Side-chain swaps in a minibinder against a bacterial NifU family protein

The binder covered a mostly helical surface of its target, a bacterial NifU family protein. One target helix presented acidic, basic and amide side chains around exposed isoleucines, and neighbouring segments added a hydrophobic patch edged by tyrosine and arginine. All structures and outcomes here were computed rather than measured, so every effect on binding is a prediction.

Target sequence: MSADLRELYQEIIIDHNRNPRHHYEMKEPTVQANGFNPLCGDKLTVYAKILGDVVTELSFVGCGCAISQASASLMTDSINGKTIKEAHELFHRFHRMLTQNEENQLHGMDKLAVLAGVKAYPARVKCATLAWHTLEAALNKDTRIVKTE

Starting binder sequence: SESEEIIRLIERLMRAAIRFAERGEISATDLDAYLFIAQMYINDIRNGESLLMVLRLLLRLLERLLEDIDLSPESRRIIEEFIRITERKIRENQ

Predicted structure:
């Protein structure tokens, strides 16, 4: 693996852990959900504002490990402004990247690809997916939204 | 072996970082990030990756730690010593 790619992974993981994007309690969310990883004790809350089928604002708070924090930060950065359908599609691809052993799973992942190395550490896969499962739970709570999966 | 020496160097760095966290100098999540990355580099060595590549990555990690973390003067001197050791090993492996 090239040194440039390894250095990029290091920089993004550190940056999104130290400077998480959209890291705040949302005042009036359309939906929210709590996530808990019993293996490491990570807890987080995901907040979403939804207008029509678009996630117009996405944020999180919580205490977690570096991987769950970086993943939550990357998720908010990747999903903000996307439709609910696009969010589910991105999560599906992200989940496959973490659980499959083929490099072609990295296509379309952009900065999320930095987390591909987590699949070598099975206990960390749950850290990396916690925020995404929490978002999915939040989106499933809003019965005003027509699910078009 | 050279691989084992570099692994032990990384393990000493990890123990130092744990002590910095115990003194409140590094947050728990920052510590976890640095420990995860350090373990990733140990695994790279064990998987046969270039020692020179790992040493250069380790040097960058150490520099990032000094840039991002407000360490006490004592802790900063410890990291600066790790930088000097890493730089020497880079020269020896070129």
């Amino acid at each position: 693996m090239s040194a440039d790619l390894r250095e990029l992974y290091q920089e993004i993981i550190i940056d999104h852990n130290r400077n998480p994007r959209h890291h705040y309690e949302m005042k009036e969310p359309t939906v929210q959900a709590n996530g808990f990883n019993p293996l490491c004790g990570d807890k987080l809350t995901v907040y979403a504002k939804i207008l029509g089928d678009v996630v117009t604002e996405l944020s999180f708070v919580g205490c977690g490990c570096a991987i769950s924090q970086a993943s939550a930060s990357l998720m908010t950065d990747s999903i903000n402004g996307k439709t609910i359908k696009e969010a589910h599609e991105l999560f599906h691809r992200f989940h496959r990247m973490l659980t499959q052993n083929e490099e072609n799973q990295l296509h379309g992942m952009d900065k999320l690809a930095v987390l591909a190395g987590v699949k070598a550490y099975p206990a960390r896969v749950k850290c990396a997916t916690l925020a995404w499962h929490t978002l999915e739970a939040a989106l499933n709570k809003d019965t005003r939204i027509v699910k078009t999966e | 072996s050279e691989s084992e020496e570099i692994i032990r160097l990384i393990e000493r760095l990890m123990r130092a970082a744990i002590r910095f966290a115990e003194r409140g100098e590094i947050s728990a999540t920052d510590l976890d990030a640095y420990l995860f990355i350090a373990q990733m580099y140990i695994n790279d060595i064990r998987n046969g990756e270039s020692l020179l590549m790992v040493l250069r990555l380790l040097l960058r990690l150490l520099e990032r730690l000094l840039e991002d973390i407000d360490l006490s003067p004592e802790s900063r001197r410890i990291i600066e010593e790790f930088i000097r050791i890493t730089e020497r090993k880079i020269r020896e492996n070129q």

The 94-residue binder met this surface with its second and third helices. Helix 2 reached from target R6, Q10, I14, N17 and R18 across to A66, I67, Y121 and R124, while helix 3 ran along the target from A3 to R18. Each design was made from the parent sequence, meaning the best one up to that point.

1. Swapping R to V at position 64, in helix 3, ranked worse than the parent sequence. The arginine had formed a salt bridge with target E11 and rested against target I14. No reliable pose emerged for the variant, but a short, nonpolar side chain may have suited this partly charged site poorly. The swap was dropped.

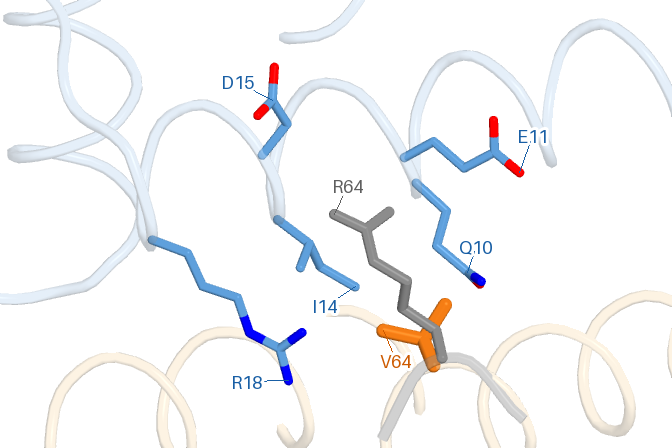
R to V at binder position 64, with the old side chain in gray, the new one in orange, and target Q10, E11, I14, D15 and R18 in blue. Dashes in these pictures mark polar contacts in a single prediction; a bond that most other predictions lack is treated as absent in the text.

2. With T to N at position 29 and D to E at position 30, both in helix 2, the modelled interface improved. Binder T29 had made a backbone hydrogen bond to target N17, whereas N29 lay against N17 and hydrogen-bonded to both it and target Q69. Binder E30 kept the salt bridge to target R18 but gave up the aspartate's bond to N17. Elsewhere, binder Y34 gained a hydrogen bond to R18, and binder R60 lost its salt bridge to target E11. An amide linking two target helices plausibly helped, though neither swap was tested alone. This design became the parent sequence.

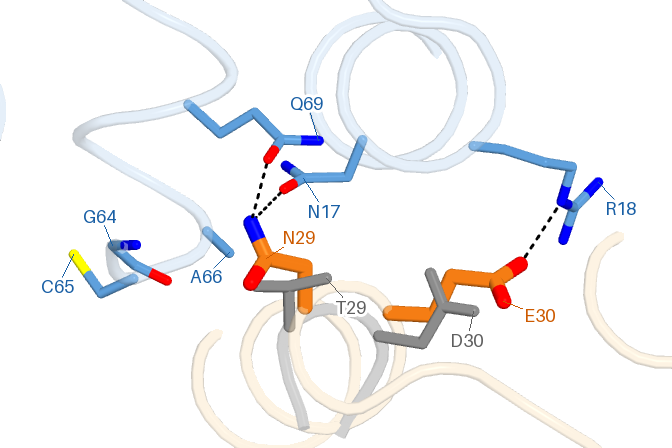
T to N at position 29 and D to E at position 30, with target N17, R18, G64, C65, A66 and Q69.

3. Combining E to D at position 30 with F to W at position 36 scored far below the parent sequence, which was retained. Binder F36, in helix 2, had nestled among target Y9, I67, Y121 and R124. The variant could not be placed with confidence. Since aspartate had already paired with target R18 in the starting binder, crowding by the larger indole seemed the likelier cause.

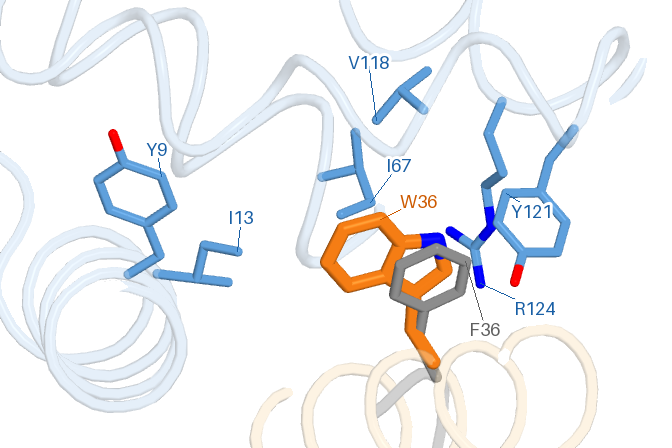
F to W at position 36, among target Y9, I13, I67, V118, Y121 and R124.

4. After a single swap, E to Y at position 30, predicted affinity fell. Tyrosine still leaned on target R18 but could not replace the salt bridge, and binder Y34 lost its hydrogen bond to that arginine. A new salt bridge from binder D68 to R18 apparently did not compensate. This suggested that position 30 needed charge as well as contact, and E30 stayed.

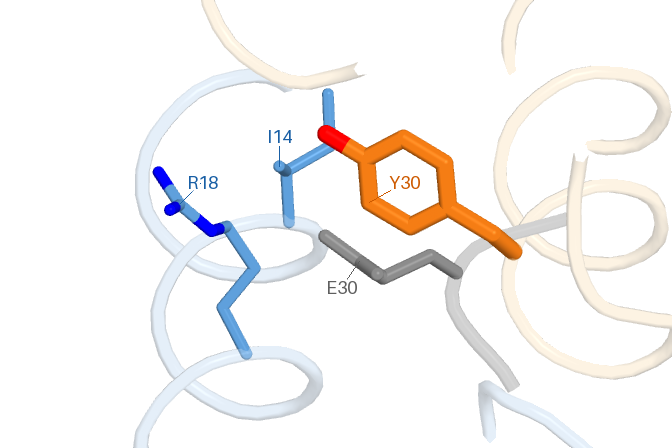
E to Y at position 30, beside target I14 and R18.

5. The design with I to V at position 37 and R to K at position 60 ranked worse and was set aside. In helix 2, valine kept the isoleucine's contact with target Q10 but no longer reached I14. In helix 3, lysine preserved the salt bridge to target E7. Lost hydrophobic packing was the more visible explanation, although the two effects were not separated.

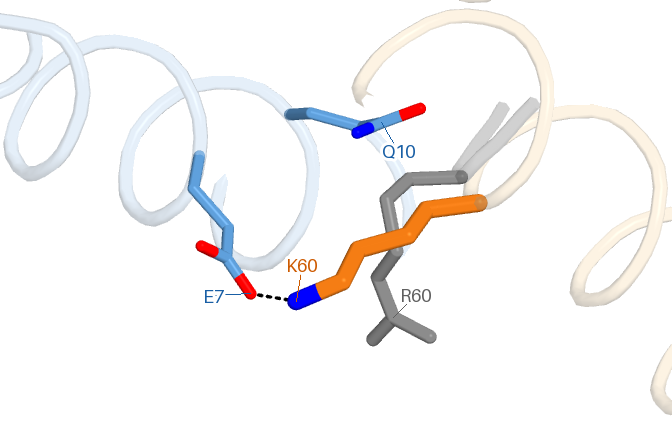
R to K at position 60, near target E7 and Q10.

6. When L to A at position 57 was paired with R to E at position 60, predicted affinity fell steeply. Binder L57 had lain against target R6 and E7, and binder R60 had formed a salt bridge with E7. Modelling gave no dependable pose, but the swaps probably thinned the packing of helix 3 and set an acid opposite an acid. Neither was kept.

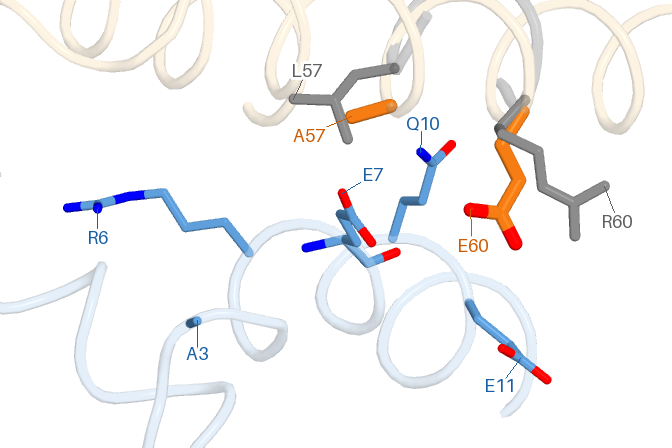
L to A at position 57 and R to E at position 60, with target A3, R6, E7, Q10 and E11.

7. With F to V at position 36 and N to L at position 43, the modelled interface deteriorated. Of the target residues around the phenyl ring, valine reached only I67. Further along helix 2, leucine touched target Y121 but could not make the asparagine's hydrogen bond to it. Either the underfilled patch or the missing bond could have been responsible, and the parent sequence stood.

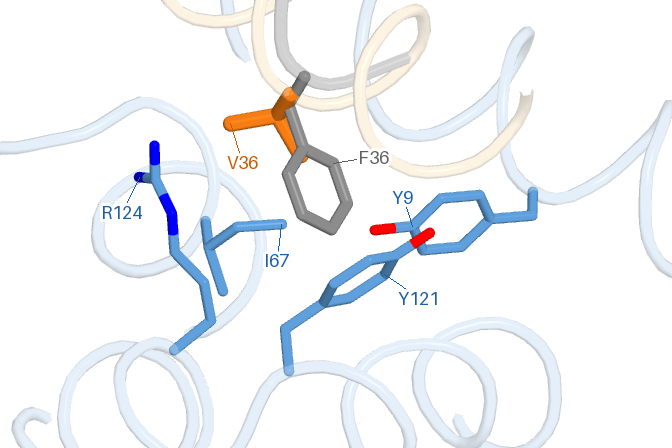
F to V at position 36, with target Y9, I67, Y121 and R124.

8. Swapping D to W at position 32 and Y to L at position 34, both in helix 2, ranked far worse. Binder D32 had hydrogen-bonded to the backbone of target A66 and formed a salt bridge with target R124. Binder Y34 had touched target I14 and bonded to R18. The binding mode was left uncertain, but the hydrophobic replacements seemed unlikely to sustain that polar network. Both were discarded.

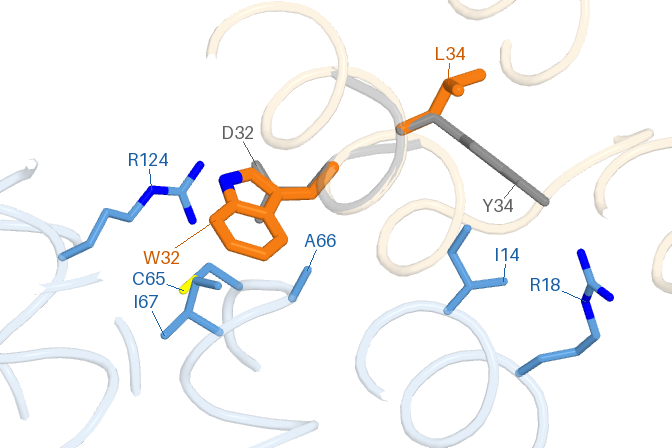
D to W at position 32 and Y to L at position 34, laid onto the parent's pose beside target I14, R18, C65, A66, I67 and R124.

9. A design carrying A to W at position 33 and M to E at position 40 scored far below the parent sequence and was dropped. In helix 2, binder A33 had only grazed target I13, N17 and A66, while binder M40 had rested on target Y9 and Y121. With no trustworthy pose, the causes could only be inferred: too much bulk in a narrow gap, a charge against aromatic rings, or both.

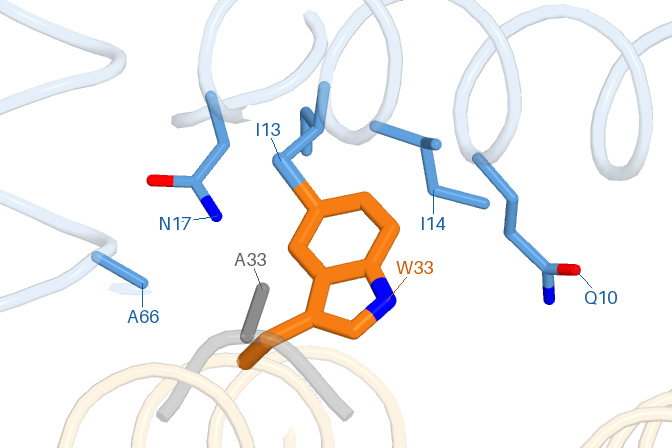
A to W at position 33, with target Q10, I13, I14, N17 and A66.

10. Swapping N to T at position 29 and R to H at position 64 left predicted affinity about level. Threonine lacked the hydrogen bonds to target N17 and Q69. Histidine still lay against target Q10 and I14, but lost the hydrogen bond to Q10 and the salt bridge to E11. The contacts did not explain why these losses cost so little. The parent sequence remained in place.

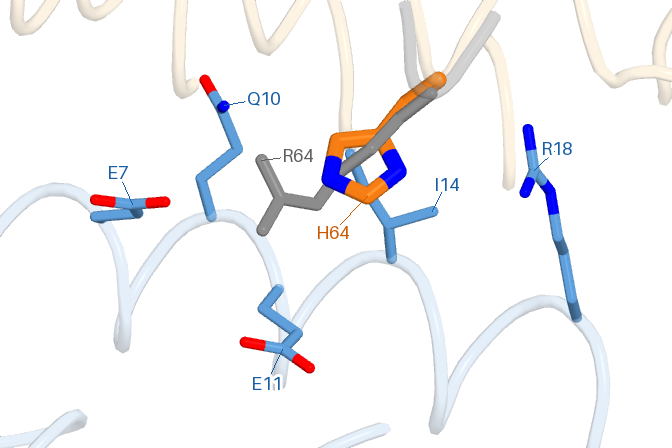
R to H at position 64, with target E7, Q10, E11, I14 and R18.

11. Together, D to V at position 32 and F to W at position 36 ranked far worse and were not kept. No convincing complex was predicted. Valine removed the carboxylate that had paired with target R124, and tryptophan may again have crowded the patch around target I67 and Y121. The share due to each was unknown.

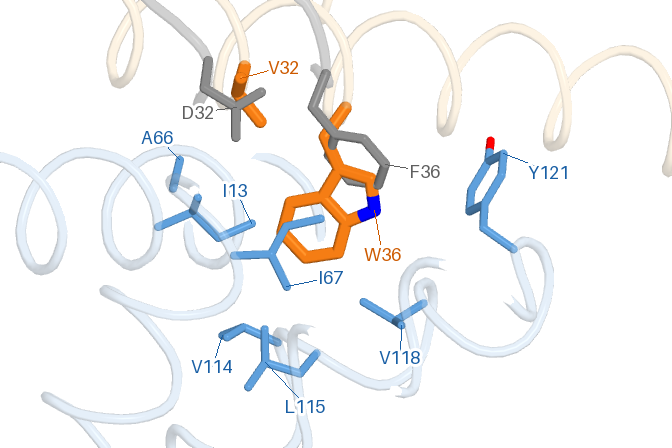
D to V at position 32 and F to W at position 36, with target I13, A66, I67, V118 and Y121 among the residues drawn.

12. With F to Q at position 36 and R to K at position 64, predicted affinity fell sharply, leaving the parent sequence unchanged. The variant's placement was unreliable. Lysine at least retained a positive charge for target E11, so suspicion fell more on the polar glutamine, which replaced a ring in largely hydrophobic surroundings.

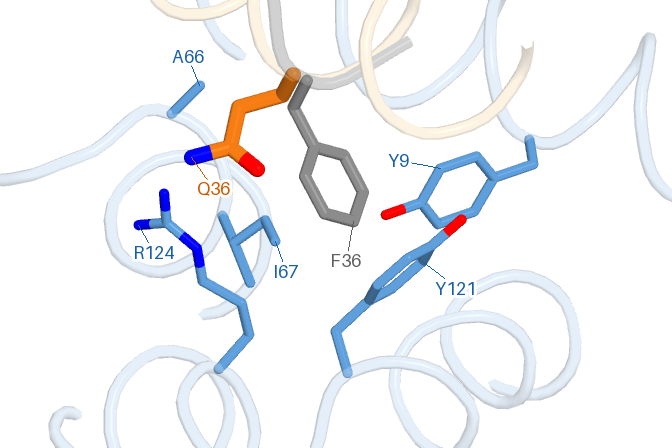
F to Q at position 36, with target Y9, A66, I67, Y121 and R124.

13. The pairing of L to S at position 57 with R to V at position 64 scored below the parent sequence. Serine kept contact with target R6 but lost E7. Valine stayed on target I14 but lost Q10 and E11, while binder R60 moved its salt bridge from E7 to E11. The shorter side chains probably covered the target helix less well, and neither was carried forward.

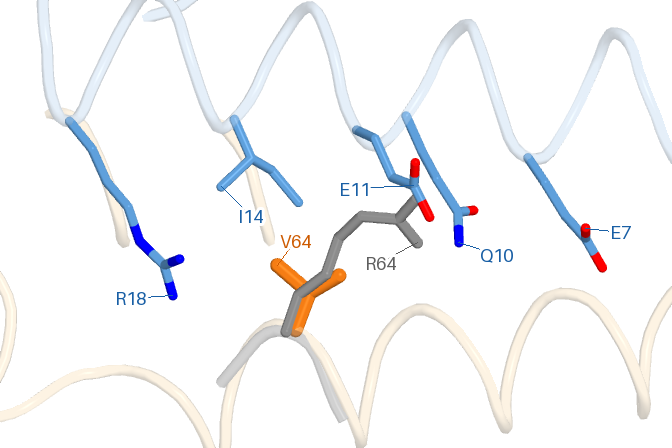
R to V at position 64, with target E7, Q10, E11, I14 and R18.

14. Swapping Y to R at position 41, in helix 2, and E to R at position 49, in the following loop, ranked better. Binder R41 preserved the hydrogen bond to target Q10. Binder E49 had made no lasting contact, whereas R49 lay against target R6 despite their like charges. These local contacts did not readily explain the gain. It may have been indirect, as binder M53 now reached target R6, R60 paired with target E11, and D68 regained a backbone hydrogen bond to target R18. Both swaps entered the parent sequence.

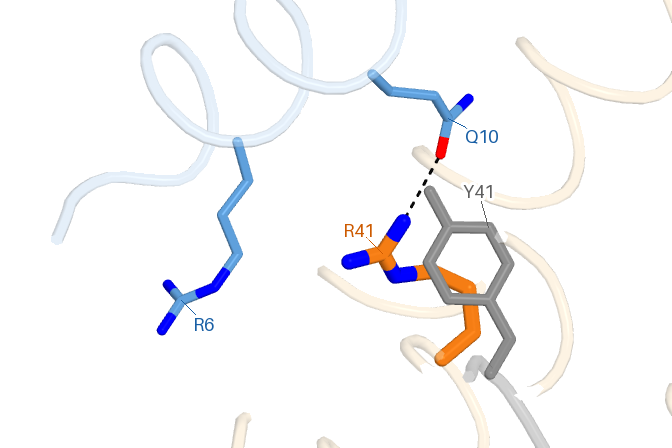
Y to R at position 41, near target R6 and Q10.

15. With Q to E at position 39 alone, the modelled interface improved greatly, and the swap was kept. The glutamine, in helix 2, had only brushed target Y121, while glutamate settled against it. Binder N29 gained a hydrogen bond to the backbone of target C65, binder D32 regained contact with C65, and binder A33 met target N17. E39 formed no salt bridge, so closer seating of helix 2 was a plausible, if incomplete, explanation for so large a gain.

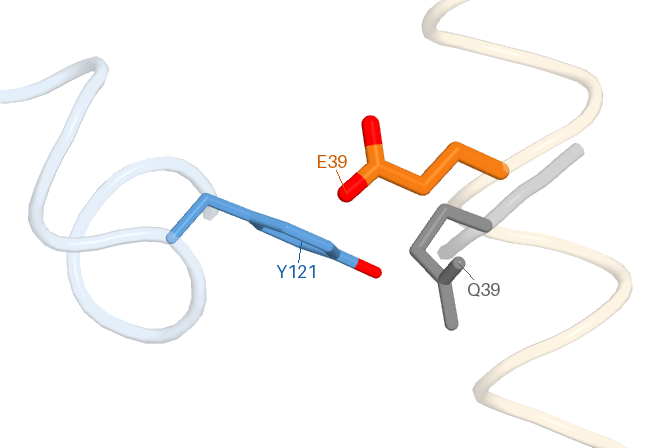
Q to E at position 39, beside target Y121.

Design 15 was the best overall and ranked far better than the start, with a confidently predicted interface. It carried binder N29, E30, E39, R41 and R49.

Final binder sequence: SESEEIIRLIERLMRAAIRFAERGEISANELDAYLFIAEMRINDIRNGRSLLMVLRLLLRLLERLLEDIDLSPESRRIIEEFIRITERKIRENQ

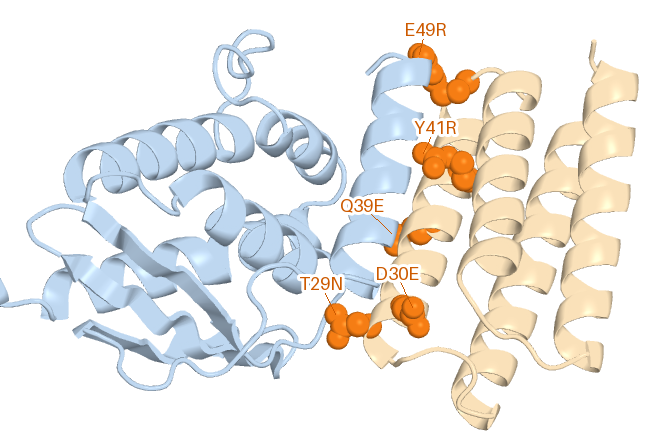
The whole final complex, with the target in pale blue, the binder in pale orange, and side chains that differ from the start as orange spheres.

The predictions favored a hydrophobic centre on binder helix 2: phenylalanine at 36 against target I67 and Y121, isoleucine at 37 against target I13 and I14, methionine at 40 against target Y9, and a small residue at 33. Around it they favored acids at 30 and 32 for target R18 and R124, glutamate at 39 and asparagine at 43 beside target Y121, and, less decisively, asparagine at 29. Arginines at 41 and 49 were favored as a pair. On helix 3, the preference was for leucine at 57 and arginines at 60 and 64 facing the target's glutamates, though histidine at 64 was tolerated in one combination.

The models argued against tryptophan at 32, 33 or 36, shorter side chains at 36, 37 or 57, valine at 64, removing the acids at 30 or 32, and adding acids at 40 or 60. Only positions 30, 39 and 64 were changed singly, so the other preferences rested on paired swaps and were less certain.